Designing a minibinder against a gammaproteobacterial host attachment protein

The target is a host attachment protein from Gammaproteobacteria, or possibly one domain of it. The site brings together its N-terminus, a nearby loop and the helix at its C-terminal end. The binder is a helical miniprotein of 90 residues.

Target sequence: MKMMTVLVADASEAKVFSAENRHATLSEIKHIKNPTGHLLEQELTSDTPGRIMSRGGGSHNYQTAETHKHHDEVAFASLVIRFLRDLYETQSLGNLVILAAPDFLGELRKLMPANIKKHIILEKPRDLVAMEKQEIQAHLHGYFQSEFLNG

Starting binder: SEEKEKKFLEALDEAEDLFPILVFLRDNGYGELLKEKTSLSKKAKTDKEARKELIKALKRIYKVVEEEGDEDLKEEAEDLKEIIEKMEAL

Here is the predicted structure of the unmutated complex.
């Protein structure tokens, strides 16, 4: 049986787990934080309480913040994919599961090389990053049941 | 015997873990065969007549993977063949 690699991610952080099989306890092998996730909030809120600044041309400022956020998300997705590629190159990727926030899953799909995509056995557009490992594992087991084990 | 029963249930669990084959079936137009295998797997846990039908379904899956699968499925196909042989011996 092949090992599993489980990516749990959103635009701010990614956690990567491994397990020897679908029954084994998940073991966290990497935690990657988006280096610009905090900066986006500070950039948008420059001396304001956590809101997008809308001075003198709010849609223009919003579009500029949106453009930077998108670039940051693409760069972060590339970092995550680089780690997955490292696992692939060392024959440690195995069966790949991706549980990611919907928009970030879309970015991962756009950027992911075909040789890594071939390893994907399960994708769910769910942001589980804040959950405890045991909760992530319970969700994952439920997804396997619904995808493959219910007839 | 209890030992044969335990070994069959272990082989059944091993077959459920061949995810590259399951994904291949789903993605290449064999979704009905995948559903049939899944339904028979549930029945075969307790219904010994369903076990004969499960083995037939697994053999059909093996043939499909052998004929249409690419080189990436070779290891999983050999695992499936071994599982089928275990089930037949029990």
């Amino acid at each position: 049986m092949k090992m599993m690699t489980v990516l749990v991610a959103d635009a701010s952080e990614a956690k990567v787990f491994s397990a020897e099989n679908r029954h084994a306890t998940l073991s966290e092998i990497k935690h990657i934080k988006n280096p610009t996730g905090h900066l986006l909030e500070q950039e948008l809120t420059s001396d304001t309480p956590g809101r997008i600044m809308s001075r003198g041309g709010g849609s223009h400022n919003y579009q500029t913040a949106e453009t930077h956020k998108h670039h940051d998300e693409v760069a972060f997705a590339s970092l995550v994919i680089r780690f997955l590629r490292d696992l692939y190159e060392t024959q440690s990727l195995g069966n790949l599961v991706i549980l990611a926030a919907p928009d970030f899953l879309g970015e991962l799909r756009k950027l992911m090389p075909a040789n890594i995509k071939k390893h994907i056995i399960l994708e769910k557009p769910r942001d589980l990053v804040a959950m405890e490992k045991q909760e992530i594992q319970a969700h994952l087991h439920g997804y396997f049941q619904s995808e493959f084990l219910n007839g | 015997s209890e030992e044969k029963e335990k070994k069959f249930l272990e082989a059944l669990d091993e077959a459920e873990d061949l995810f590259p084959i399951l994904v291949f079936l789903r993605d290449n137009g064999y979704g009905e065969l995948l559903k049939e295998k899944t339904s028979l797997s549930k029945k075969a846990k307790t219904d010994k007549e369903a076990r004969k039908e499960l083995i037939k379904a697994l053999k059909r899956i093996y043939k499909v993977v052998e004929e249409e699968g690419d080189e990436d499925l070779k290891e999983e196909a050999e695992d499936l063949k071994e599982i089928i042989e275990k089930m037949e011996a029990l």

All structures and outcomes here are computed: each verdict comes from how a structure prediction model rates the interface, with no assay behind it.

In the starting complex, D13, E16 and D17 on binder helix 1 form salt bridges with target R22. Helix 2 lays F19, L22 and V23 against a hydrophobic patch made of target I121, F144 and F148. T38 on helix 3 meets the target's C-terminal tail, and acidic residues on helix 5 pair with target K2 and K118. Each candidate is built from the reference, meaning the best design so far, and compared with it. Mutations always refer to the binder.

F19Y/T38R is predicted to leave binding about unchanged. Tyrosine keeps the phenylalanine's place on the hydrophobic patch, though it no longer touches target R22. Arginine rests against target F148 and N150 but lacks the threonine's hydrogen bond to the F148 backbone. The mutations could each be neutral or could offset one another, and the starting design remains the reference.

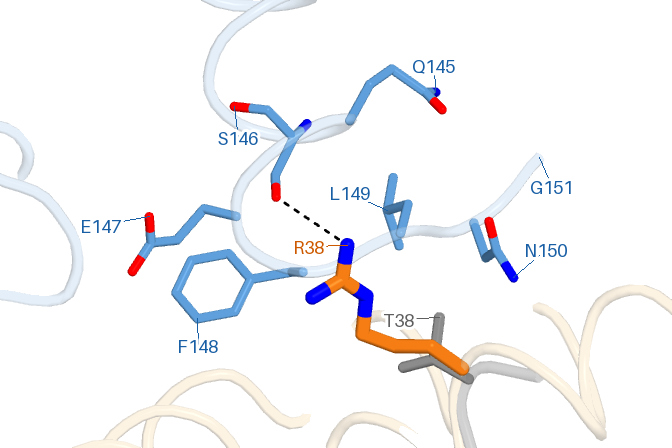
T38R beside target residues Q145 to G151, with the old side chain in gray, the new one in orange and the target's residues in blue. Here and below, any dashes link polar atoms that lie close in one sampled model; the text follows the consensus of the predictions, so the two can differ.

D72E/E76K, on helix 5, scores about level with the reference. The longer glutamate at 72 preserves the salt bridge with target K118. Reversing the charge at 76 removes a salt bridge with target K2 and leaves the lysine just grazing M1, which suggests that this ion pair is dispensable. Neither mutation is kept.

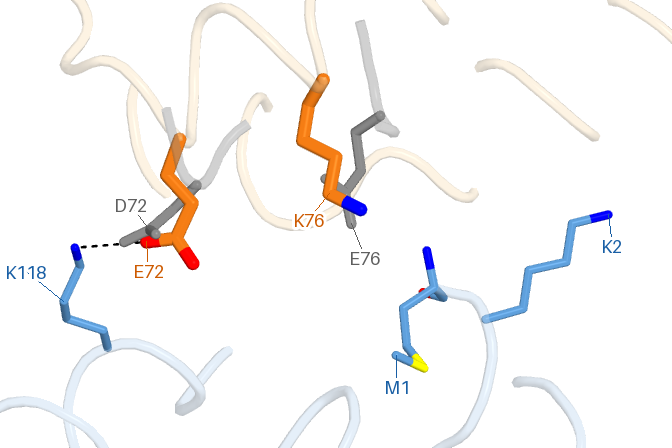
D72E/E76K with target M1, K2 and K118.

F19L/L22V is predicted to diminish binding. Both original residues touch target F148, and F19 also reaches I121 and F144. The mutant cannot be placed reliably on the target, so there are no new contacts to read. Shrinking both side chains plausibly leaves the patch poorly covered, but their separate costs are unknown. The pair is dropped.

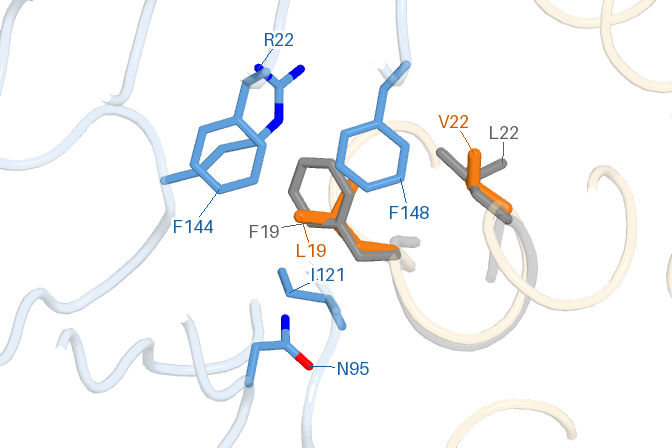
F19L/L22V with target R22, I121, F144 and F148.

K37F/T38K, on helix 3, is predicted to boost binding and becomes the reference. Position 37 has no consistent target contact as either residue. K38 lies along target F148, L149 and N150 and hydrogen bonds to the backbone of S146. Lysine suits the end of a helix, where its amine can meet exposed carbonyls while its carbon chain covers nonpolar surface. Elsewhere, binder D13 gains a backbone hydrogen bond with target R22, and binder D70 pairs with target K118. The contacts point toward T38K, but an indirect contribution from K37F cannot be excluded.

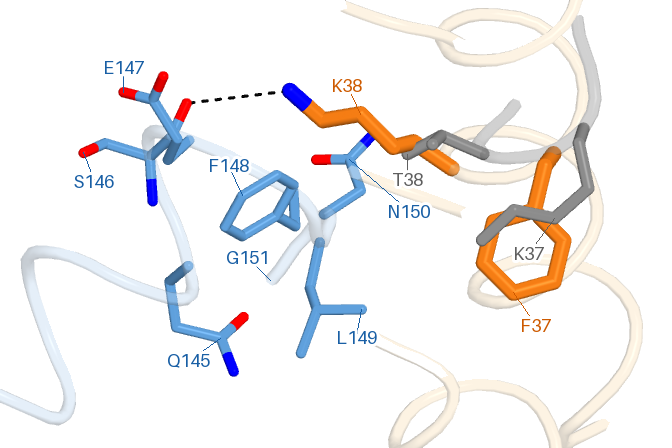
K37F/T38K with the target segment from Q145 to G151.

P20H/V23L scores above the reference. Proline at 20 only brushes target K2 and N95, whereas histidine hydrogen bonds to N95 and sits against H119 and I121. Leucine at 23 meets the same target residues as valine, I121 and F148, with more reach. Both replacements also generally suit a helix better, and either or both could account for the gain. The recently added contacts of binder D13 and D70 disappear, as does K38's contact with target L149. This design takes over as the reference, carrying K37F/T38K with it.

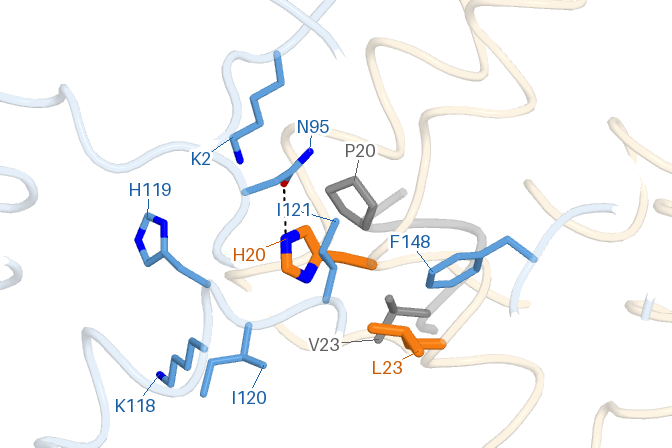
P20H/V23L with target N95, H119, I121 and F148.

K38V is predicted to be harmful. In the current reference the lysine touches target F148 and G151, while valine touches L149 instead. Binder D17 also loses contact with target M1. A short, branched side chain probably cannot follow the tail as lysine does, so K38 stays.

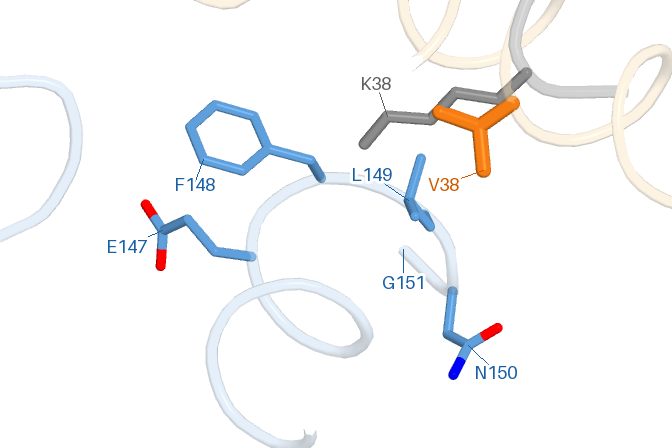
K38V with target residues E147 to G151.

F19W/K38R scores far below the reference. Tryptophan still meets target I121, F144 and F148, and arginine keeps F148 while losing G151. Binder H20 also comes away from target I121. These modest changes hardly explain so large a drop, although the bulkier indole may disturb how helix 2 sits. Both mutations are discarded.

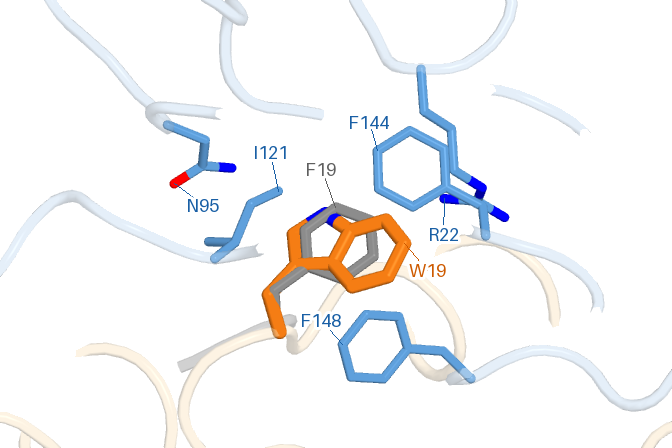
F19W with target R22, N95, I121, F144 and F148.

D17N/F19M is predicted to diminish binding sharply. The model finds no dependable binding arrangement for it. The pair removes both the charge that binder D17 offers target R22 and the aromatic ring on the hydrophobic patch. Either loss could matter, and the reference stands.

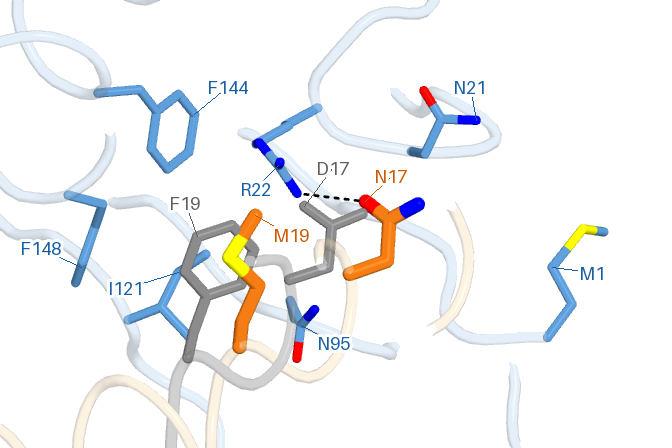
D17N/F19M with target M1, R22, I121, F144 and F148.

K38A/D72P scores below the reference and is set aside. Like valine, alanine at 38 trades target F148 and G151 for L149. Proline at 72 gives up the salt bridge with target K118 and may distort helix 5, and binder D17 is less snug against target R22. The result fits a preference for length at 38, but the proline could contribute just as much.

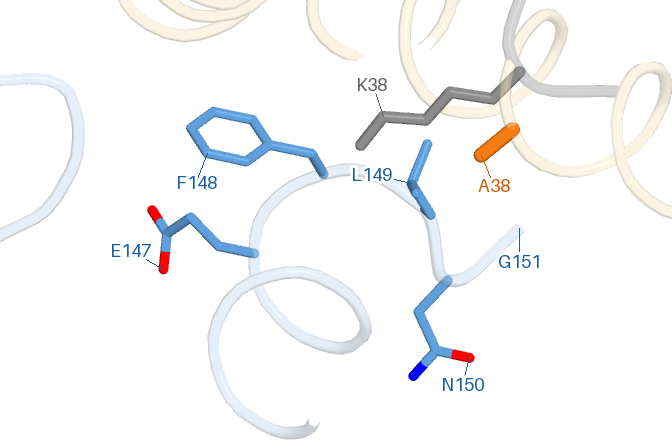
K38A with target F148, L149, N150 and G151.

D13P is predicted to be very harmful. The aspartate forms a salt bridge with target R22 and a hydrogen bond to H23, and with proline the modelled placement of the binder becomes uncertain. Proline can make neither interaction and also lacks the backbone NH that a helix needs, so lost contacts and a disrupted helix 1 are both plausible causes. D13 is retained.

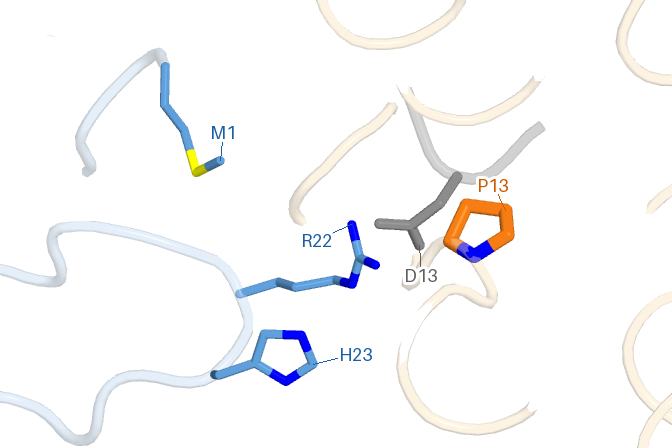
D13P with target M1, R22 and H23.

L23T scores well below the reference. Leucine nestles against target I121 and F148, which the smaller, polar threonine scarcely reaches. Binder H20 loses its hydrogen bond to target N95 too, and D17 loses some contact with R22. Since this is a single mutation, it makes a good case that position 23 needs hydrophobic bulk, perhaps partly to hold its neighbors in place. Leucine stays.

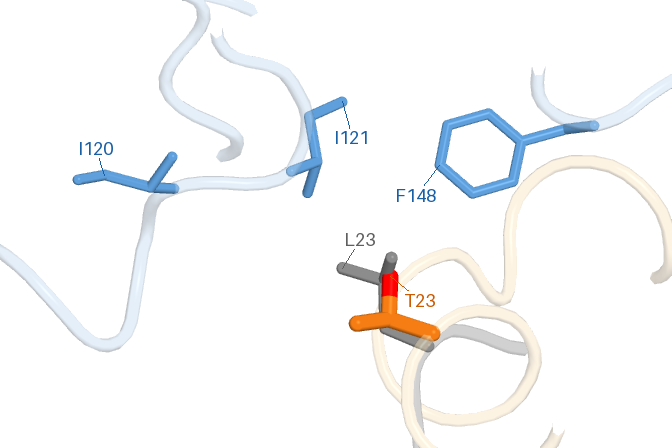
L23T with target I120, I121 and F148.

F19W on its own is predicted to diminish binding greatly. The indole touches target I121 and F144, but here both it and binder L22 lose F148, while binder D17 picks up a hydrogen bond to the target K2 backbone. Tryptophan fares badly with either lysine or arginine at 38, and whether or not it reaches F148. The likeliest reading is that its double ring fits this space poorly. It is again left out.

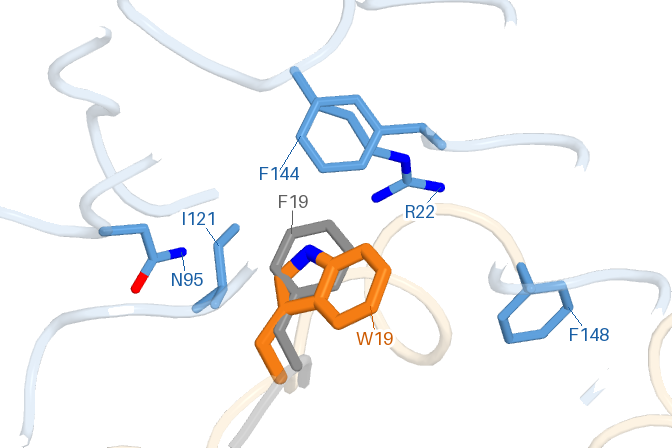
F19W with target I121, F144 and F148.

F19Y on its own is predicted to be helpful, and it joins the reference. Tyrosine covers target I121, F144 and F148 just as phenylalanine does. Binder K38 gains a hydrogen bond to the target E147 backbone, while D17 loses some contact with R22. The hydroxyl has no evident partner, so the contacts do not fully explain the gain. The earlier F19Y/T38R made no difference in the starting design, which suggests that the value of tyrosine depends on the residues around it.

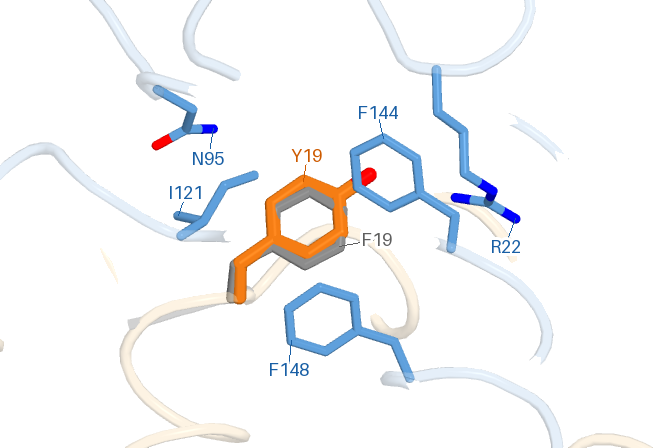
F19Y with target R22, N95, I121, F144 and F148.

E16D scores below this new reference. Aspartate still touches target L149 but loses the salt bridge with R22. The charge is identical, so the missing methylene group probably leaves the carboxylate short of its partner. Glutamate is kept.

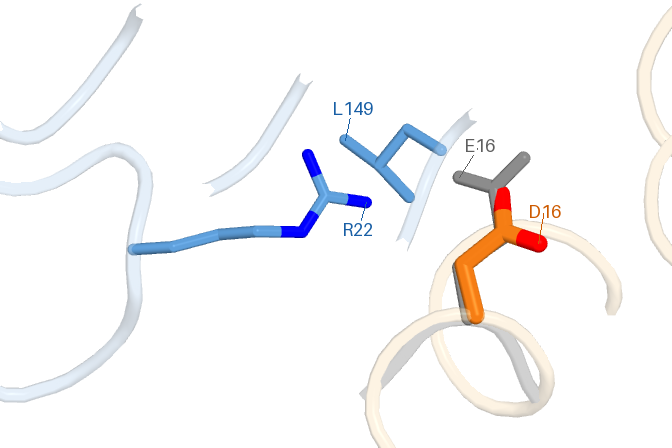
E16D with target R22 and L149.

D79S is predicted to be harmless, with no real benefit either. Neither side chain at this helix 5 position contacts the target consistently, which fits the flat result. The mutation is not carried forward.

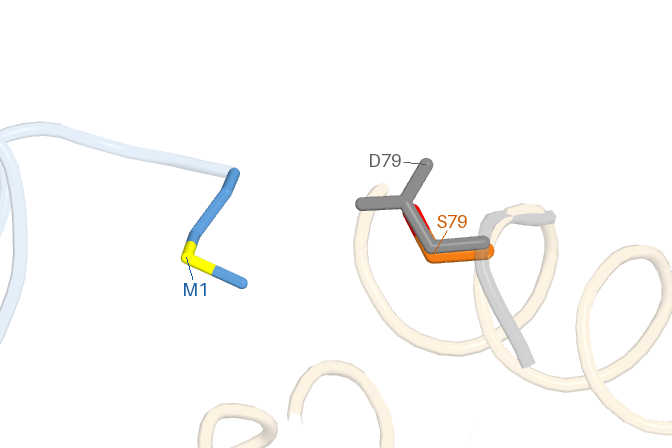
D79S with target M1.

The best design overall is therefore F19Y/P20H/V23L/K37F/T38K. It scores far above the starting binder, and its interface is predicted with confidence.

Final binder: SEEKEKKFLEALDEAEDLYHILLFLRDNGYGELLKEFKSLSKKAKTDKEARKELIKALKRIYKVVEEEGDEDLKEEAEDLKEIIEKMEAL

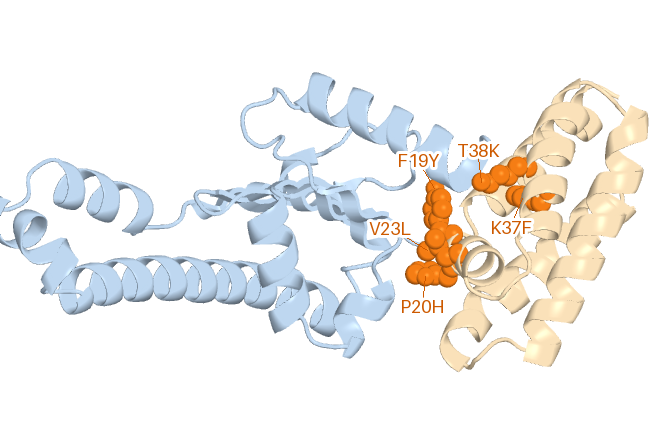
The whole final complex, with the target in pale blue, the binder in pale orange and the side chains that differ from the start as orange spheres.

For this target, the predictions favor a well-fitted hydrophobic center on I121, F144 and F148. Binder position 19 does best with a single aromatic ring, tyrosine in the final setting, flanked by leucines at 22 and 23. Histidine at 20 adds a hydrogen bond to target N95, though its benefit is only seen together with V23L. Around that center, the models favor acidic side chains at 13, 16 and 17 facing target R22, with the full length of glutamate at 16. A long lysine at 38 follows the target's tail and bonds to the backbone of E147 and N150. Binder R26, D72 and E75 supply outer salt bridges to target E147, K118 and K2, while positions 76 and 79 appear tolerant.

The predictions argue against tryptophan at 19, a small polar residue at 23, a short side chain at 38, aspartate at 16 and proline at 13. Leucine or methionine at 19, asparagine at 17, valine at 22 and proline at 72 also deserve caution, although each appears only in a double mutant with diminished predicted binding.